The target was a bacterial YCII-related domain-containing protein, and the sequence used may represent just one domain of it. The site considered here was a mostly helical surface, bordered by loops and a little strand, that mixed charged and hydrophobic side chains.

Target sequence: MPEYLLLMHNDIPQRGEEGNANAWGDYLGGLQAADILEGGSAIGTGICVRKQGVAPPIAAHLSGYLRIQAEDLDEARTYLVGNPVYEAGGTVEIRELPRTD

The binder was a 125-residue nanobody (VHH), numbered sequentially along its chain rather than by an antibody scheme.

Starting design: DVQLVESGGGLVNPGGSLRLSCAASGRRASSYNMGWFRQAPGKEREFVVAILFNGGTEDAVSLEGRFTISRDNAKNTVYLQINSLRPEDTAVYYCASGLFITRVDGRLVVEALYWGQGTLVTVSS

In silico complex, binder last:
């Protein structure tokens, strides 16, 4: 089963409408009950490192990620319904996690 | 790979009620957002109501709450209860799965990955 990465951005209009713990619990619980949630975490601060020279800055716009199962991008997009970031007008970036094994 | 079969359409009197059924099968059929659309003669297909994978519901405001969706997970079946039927409710009703729901300029926009063949509801005048 292909996996997709949901990358939540931190660009929600300044309403705080995404921060409701019940909304996140409902959303994640629904994904788990549907057996499509593989993992996830908040994304905090960090650093970029390179062998030589100054590394670029971190992708500071990312606030969290989820790994989900979906057949393709069209299906993966349907799982944004109820996502607290998406429903609050923020950005959720969907990326394929191609298999390499 | 999701199969949808509607049933329960027919001829009904104005003011009456009707219950449509949609049996879903296929991989992860029970984990999809599902819903109902309709298409009256000479009109575009329009969204009626949806039930989400987490159990929440969304409905078209213009239908005045006369349409209620429910799901029986044990049977992988979604139902549409239509109350207070009017002649303008005459349409082919389609079950749909894999719904994506968004708002554009305050209006609800709904897309679907899988469609049933439809069941006809006729409300006599």
């Amino acid at each position: 089963m292909p996996e997709y990465l949901l990358l939540m951005h931190n660009d929600i209009p300044q309403r705080g409408e995404e921060g409701n713990a019940n909304a996140w619990g409902d959303y994640l619980g629904g994904l788990q009950a549907a057996d499509i949630l593989e993992g996830g975490s908040a994304i905090g601060t960090g650093i970029c490192v390179r062998k030589q020279g100054v590394a670029p800055p971190i992708a500071a716009h990312l606030s969290g990620y989820l790994r989900i199962q979906a057949e393709d991008l069209d299906e993966a997009r349907t799982y944004l319904v109820g996502n607290p970031v998406y429903e609050a007008g923020g950005t959720v970036e969907i990326r394929e996690l191609p298999r390499t094994d | 790979d999701v199969q949808l079969v509607e049933s329960g359409g027919g001829l009904v009197n104005p003011g009456g009620s009707l219950r449509l059924s949609c049996a879903a099968s296929g991989r992860r059929a029970s984990s999809y957002n599902m819903g109902w659309f309709r298409q009256a003669p000479g009109k575009e297909r329009e969204f009626v109501v949806a039930i989400l994978f987490n159990g929440g519901t969304e409905d078209a405001v213009s239908l005045e709450g006369r349409f209620t969706i429910s799901r029986d997970n044990a049977k992988n079946t979604v139902y549409l209860q239509i109350n207070s039927l009017r002649p303008e409710d005459t349409a082919v009703y389609y079950c749909a799965s894999g719904l994506f729901i968004t708002r554009v300029d305050g209006r609800l926009v709904v897309e679907a990955l899988y469609w049933g063949q439809g069941t006809l509801v006729t409300v006599s005048s």

All structures and binding effects described here were computed, not measured in a laboratory. Each variant was built on the best design so far, called the template, and compared with it. The first template was the starting design, which could not be placed on the target with confidence.

## Variant 1: F100G and D105G

Given F100G and D105G, both in the binder's CDR3, the model expected diminished binding. Glycine replaced an aromatic ring and a carboxylate, removing potential binding groups and allowing the backbone more freedom. Neither design had a reliable pose, so no particular contact could be blamed.

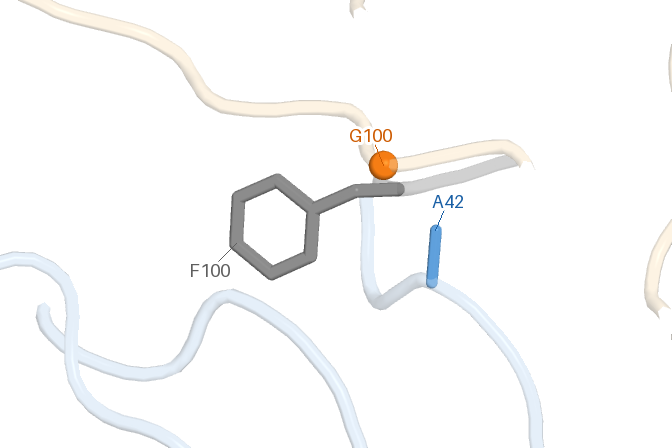
F100G near target Ala42, with the old binder laid onto the new pose; close-ups show the old side chain in gray, the new in orange and target residues in blue. Here and below, any dashes link polar atoms that lie close in one sampled model; the discussion ignores those that don't recur across predictions.

## Variant 2: R27G and G98E

R27G in CDR1 and G98E at the base of CDR3 were predicted to reduce affinity. Together they removed a positive charge and added a negative one, while shifting a flexible glycine from one loop to another. The binder's placement remained uncertain, leaving the cause open.

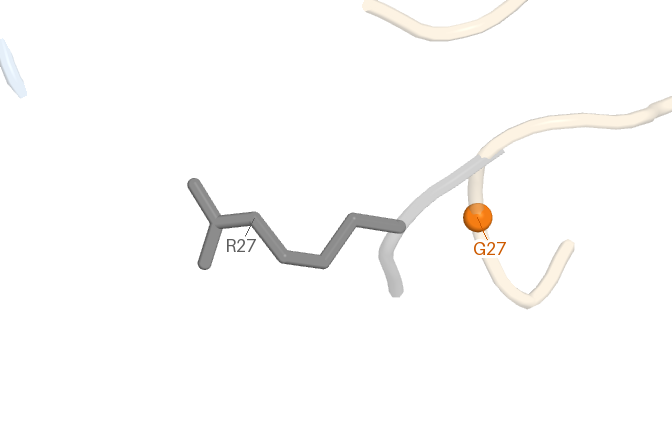
R27G, with the old binder laid onto the new pose and no target residue close enough to draw.

## Variant 3: L99G and F100L

With L99G and F100L, the predicted affinity fell. These neighbouring CDR3 positions both lost hydrophobic bulk. Smaller side chains offer less surface to bury, but without a dependable complex that explanation could not be checked.

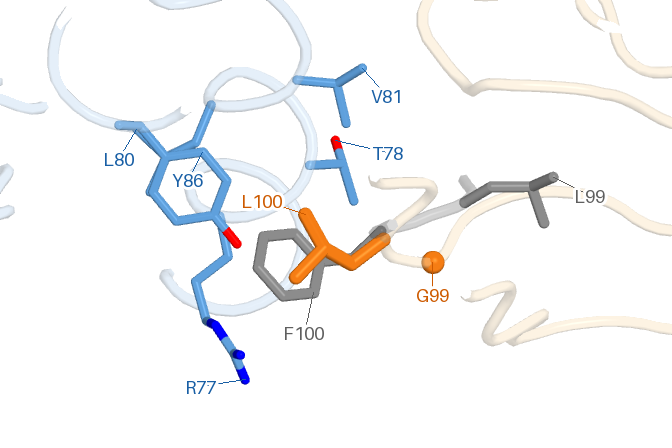
F100L and L99G with target Arg77, Thr78, Leu80, Val81 and Tyr86.

## Variant 4: L99N and L113H

Given L99N and L113H, the model expected weaker binding. Two CDR3 leucines became polar residues, which generally need hydrogen-bond partners to repay the cost of leaving water. No trustworthy pose emerged to show whether they found any.

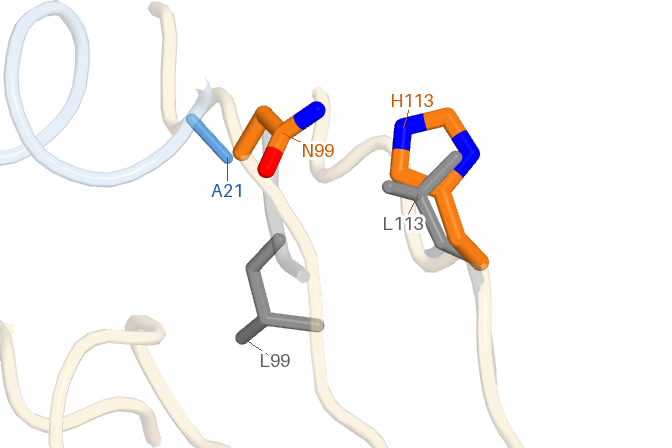
L113H and L99N near target Ala21, with the old binder laid onto the new pose.

## Variant 5: R28H and L99I

The pair R28H and L99I was classed by the prediction as affinity-reducing. In CDR1, a long cation became a shorter, mostly neutral ring. In CDR3, the side chain stayed hydrophobic but branched closer to the backbone. The binding mode was still unresolved and offered no explanation.

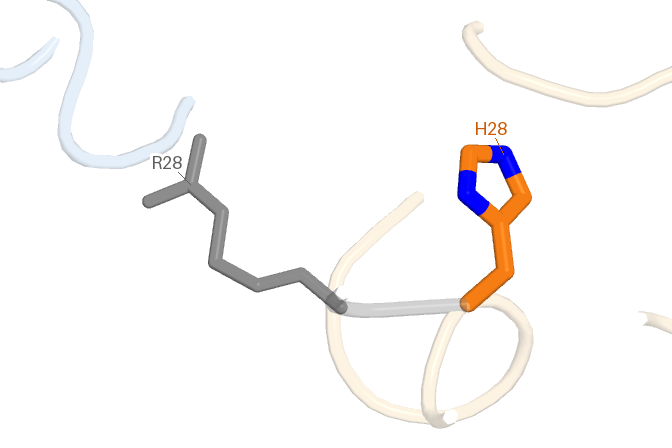
R28H, with the old binder laid onto the new pose and no target residue within drawing range.

## Variant 6: G98V and L113F

With G98V and L113F, the computed affinity dropped. Both substitutions added hydrophobic bulk near the ends of CDR3, and valine also restricted a backbone that glycine had left free. Extra bulk helps only where it fits, and no well-defined interface appeared.

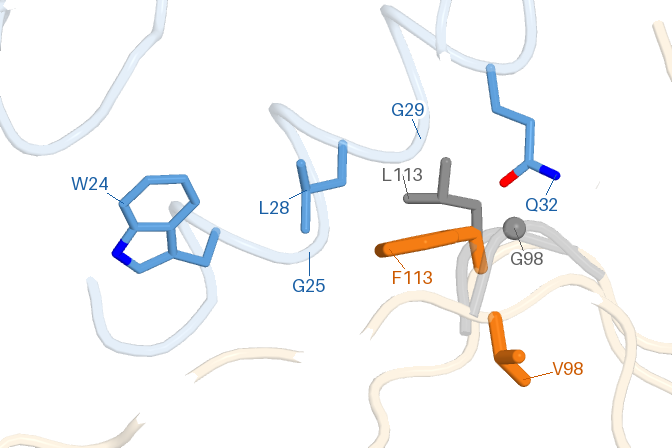
L113F and G98V with target Trp24, Gly25, Leu28, Gly29 and Gln32, the old binder laid onto the new pose.

## Variant 7: R27H and F53R

Given R27H and F53R, binding was expected to weaken. CDR1 gave up an arginine, while CDR2 gained one in place of a hydrophobic ring. The model again failed to settle on a pose, so the two effects could not be traced.

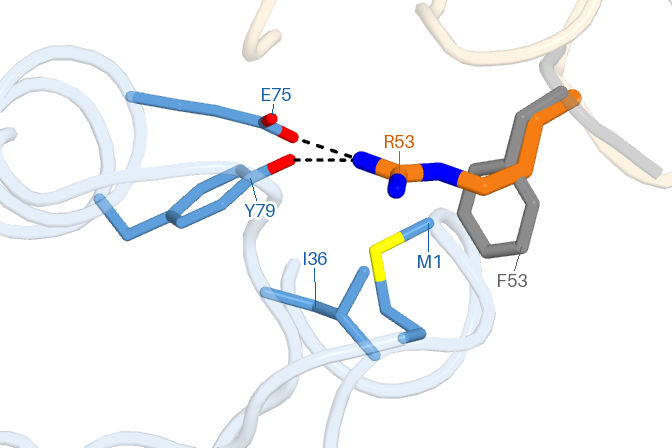
F53R with target Met1, Ile36, Glu75 and Tyr79, the old binder laid onto the new pose.

## Variant 8: R28T and Y32E

R28T and Y32E came out as affinity-reducing in the prediction. They made CDR1 more negative and removed both a long cationic side chain and an aromatic one. No reliable contacts were available to interpret the result.

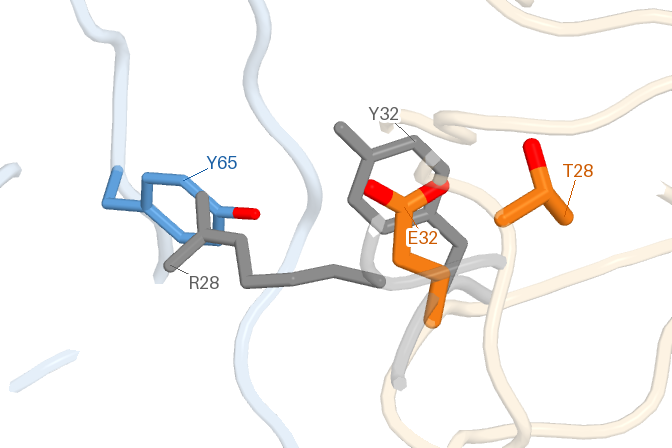
R28T and Y32E near target Tyr65, with the old binder laid onto the new pose.

## Variant 9: S31D and N33K

With S31D and N33K, the modelled affinity declined. Two small, neutral hydrogen-bonding residues in CDR1 became oppositely charged ones, which are more costly to bury. The pose stayed ambiguous, and the starting design remained the template.

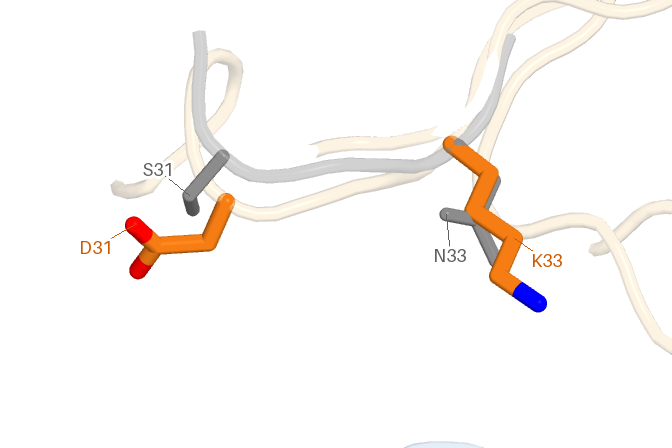
N33K and S31D, with the old binder laid onto the new pose and no target residue near enough to show.

## Variant 10: A29K and T102E

Given A29K in CDR1 and T102E in CDR3, the model expected improved binding. The binder now took up a definite pose, yet its Lys29 made no consistent contact and its Glu102 only grazed target Tyr86. Direct contacts therefore did not explain the gain, which may have come from altered loop shape or charge distribution.

Elsewhere in this pose, binder Phe53 rested against a largely hydrophobic patch, Glu111 formed a salt bridge with target Arg77, and Leu113 lay against target Asp74 and Glu75. This variant became the template, carrying both substitutions forward.

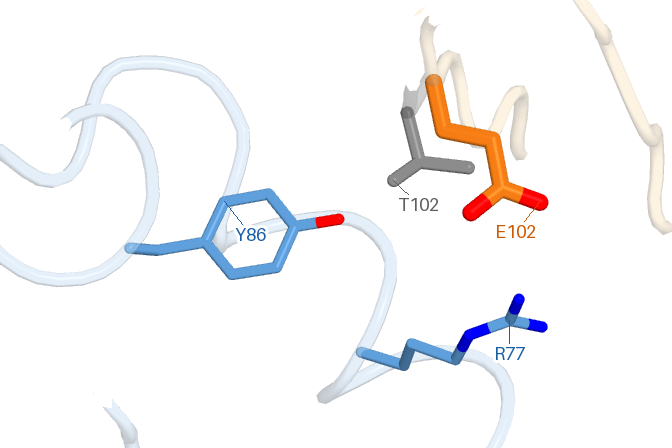
T102E beside target Arg77 and Tyr86.

## Variant 11: L99Q and E111D

L99Q and E111D, both in CDR3, were predicted to be strongly affinity-reducing. In the template, binder Leu99 had only brushed target Thr78, whereas Glu111 had paired with target Arg77. The variant no longer had a reliable pose.

Aspartate keeps glutamate's charge but is one methylene shorter, so it may have been unable to reach the arginine. A polar glutamine at position 99 could also have unsettled the loop.

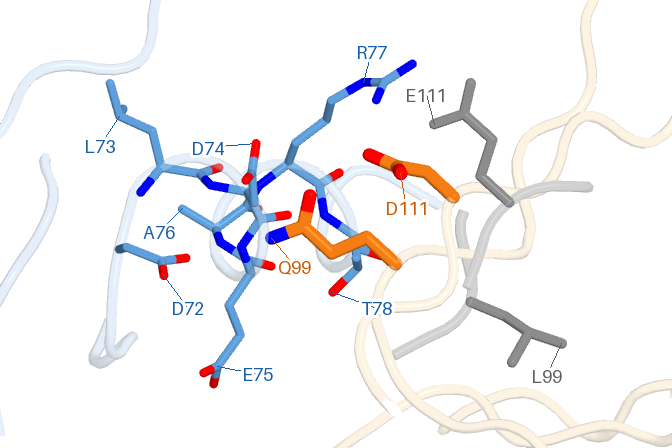
L99Q and E111D laid onto the template's pose, with target residues Asp72 through Thr78.

## Variant 12: F53V and L113E

With F53V and L113E, the predicted affinity fell sharply. Binder Phe53 in CDR2 had packed against target Tyr27, Gly30, Leu31 and Tyr79, and Leu113 in CDR3 against target Asp74 and Glu75. After the substitutions, the binder could not be placed with confidence.

A glutamate at position 113 would have faced like charges, making repulsion a plausible cause. Valine may also have been too short to cover the patch that phenylalanine had occupied.

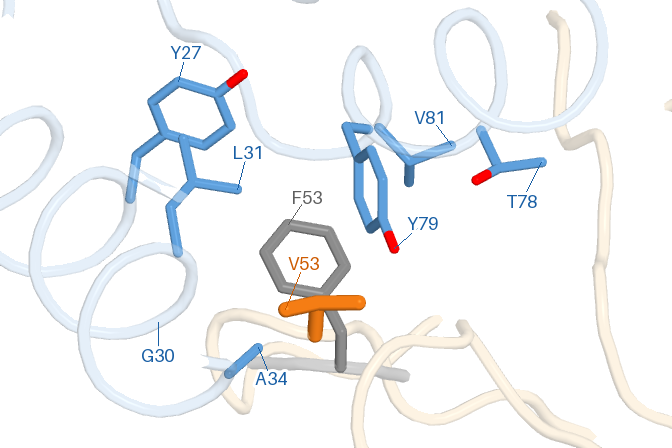
F53V with target Tyr27, Gly30, Leu31, Ala34, Thr78, Tyr79 and Val81.

## Variant 13: F53L and L113R

Given F53L and L113R, the model expected greatly improved binding. Where leucine had merely rested against acidic residues, binder Arg113 formed salt bridges with target Asp72, Asp74 and Glu75 and still packed against Glu75. Binder Leu53 kept phenylalanine's contacts with target Gly30 and Tyr79, gave up Tyr27 and Leu31, and reached Ala34.

CDR1 gained hydrogen bonds too. Binder Ser31 bonded to the backbone of target Ala34 and, through its own backbone, to Tyr79, while binder Tyr32 bonded to target Glu75.

Charge complementarity at position 113 would account for the contrast with variant 12. However, position 53 also differed, and leucine may have let the neighbouring loop sit closer. Both substitutions were carried into the new template.

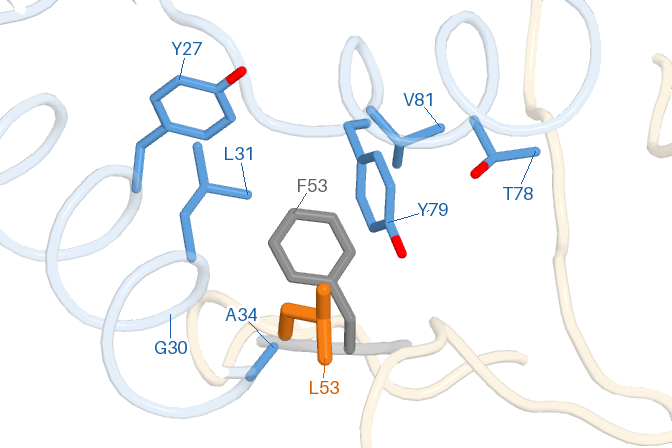
F53L with target Tyr27, Gly30, Leu31, Ala34, Thr78, Tyr79 and Val81.

## Variant 14: G98A and L99W

The prediction marked G98A and L99W as strongly affinity-reducing. These CDR3 positions had been marginal at the interface: binder Gly98 skimmed target Thr78, and Leu99 skimmed Thr78 and Val81. Enlarging both left no dependable pose.

Light contact does not guarantee spare room. Tryptophan may have crowded the target helix, or the loop may have needed glycine's backbone freedom.

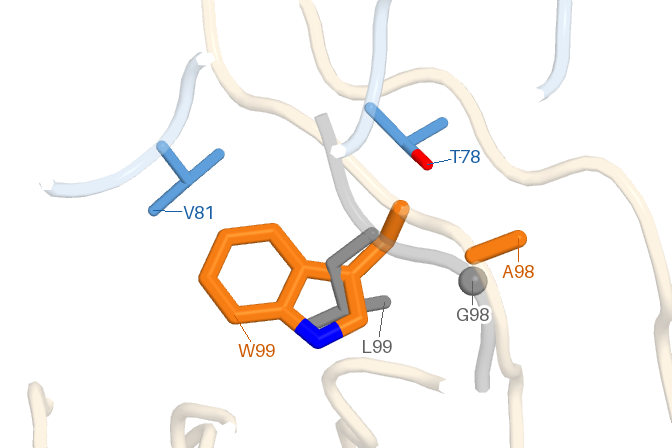
L99W and G98A beside target Thr78 and Val81.

## Variant 15: S30I and E111Y

With S30I in CDR1 and E111Y in CDR3, the computed affinity dropped steeply. Binder Ile30 made only glancing contact with target Ala33 and Ala34, little more than serine had made with Ala34. Binder Tyr111 found no stable partner, and the salt bridge to target Arg77 disappeared. Binder Arg28 also lost its hydrogen bond to target Tyr79, although Arg113 gained a salt bridge with target Glu71.

As in variant 11, replacing Glu111 accompanied a large predicted loss. This suggested that its charge and reach both mattered, though it was never changed alone.

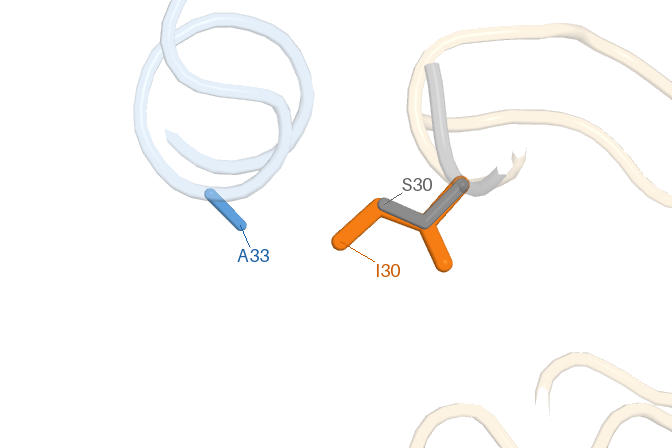
S30I beside target Ala33.

## Variant 16: F100L and R113L

Given F100L and R113L, both in CDR3, the model expected diminished binding. Binder Phe100 had packed against target Arg77, Thr78 and Tyr86, but leucine retained only Arg77. Binder Leu113 packed against target Glu75 and Thr78, without the charge needed for arginine's salt bridges. Target Arg77 also switched partners, from binder Glu111 to Glu102.

The loss probably reflected reduced aromatic packing, lost charge pairing, or both.

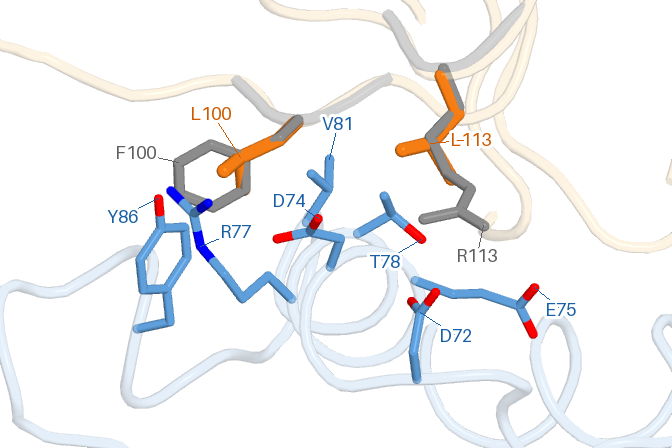
R113L and F100L with target Asp72, Asp74, Glu75, Arg77, Thr78, Val81 and Tyr86.

## Variant 17: R27T and S31H

R27T and S31H, both in CDR1, were predicted to reduce affinity. Binder Arg27 had lacked a lasting contact, and threonine only brushed target Glu71. Binder His31 packed against target Ala34 but lost serine's hydrogen bonds to Ala34 and Tyr79.

Farther away, binder Ile101 lost its backbone hydrogen bond to target Tyr86, and Arg113 lost its salt bridge with target Glu75. The larger histidine may have shifted the whole binder, although removing the charge at position 27 could have contributed.

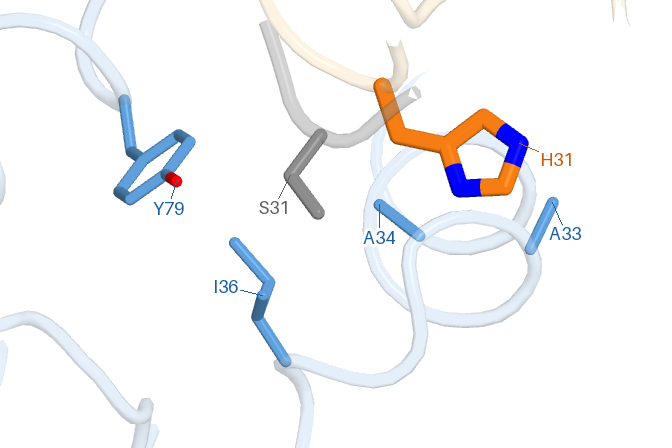
S31H with target Ala33, Ala34, Ile36 and Tyr79.

## What the predictions favored

The best design was variant 13, carrying A29K, F53L, T102E and L113R. Its predicted binding was far better than that of the starting design, and its interface was modelled with moderate confidence.

Final design: DVQLVESGGGLVNPGGSLRLSCAASGRRKSSYNMGWFRQAPGKEREFVVAILLNGGTEDAVSLEGRFTISRDNAKNTVYLQINSLRPEDTAVYYCASGLFIERVDGRLVVEARYWGQGTLVTVSS

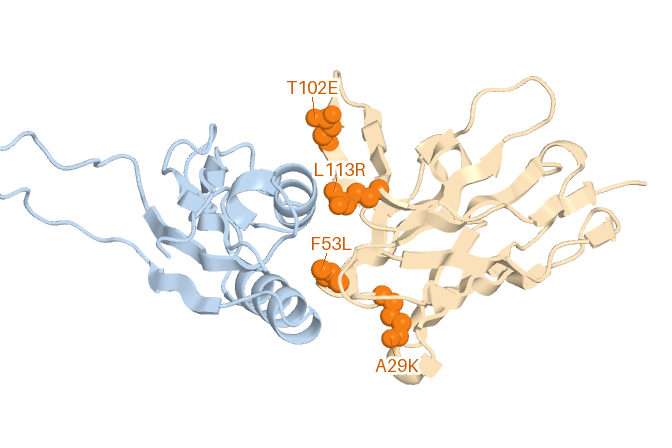
The final complex, with the target in pale blue, the binder in pale orange and side chains that differ from the start as orange spheres.

The predictions favored charges matched to the local surface. Binder Arg113 faced the target's acidic Asp72, Asp74 and Glu75, while Glu111 reached target Arg77. Binder Arg28 added a salt bridge to target Glu75, a hydrogen bond to Tyr79 and packing against Met1.

They also favored hydrophobic side chains of suitable size. Binder Leu53 covered target Gly30, Ala34 and Tyr79, and the aromatic Phe100 lay against target Arg77, Thr78 and Tyr86. Binder Leu52, Ile101 and Asn33 gathered around target Val81, while Asn54 rested on target Asp26.

Hydrogen bonds completed the fit. The small Ser31 of the binder engaged target Ala34 and Tyr79, Tyr32 engaged Glu75, Asn33 the backbone of Thr78, and the backbone of Ile101 engaged Tyr86. Lys29 and Glu102 were worth retaining because the pose first appeared with them, though their role was unexplained.

Because substitutions always came in pairs, each preference remained an inference. The predictions argued against an acid at binder position 113, a shorter or uncharged residue at 111, shrinking Phe100, valine or arginine at 53, and extra bulk at 31, 98 or 99.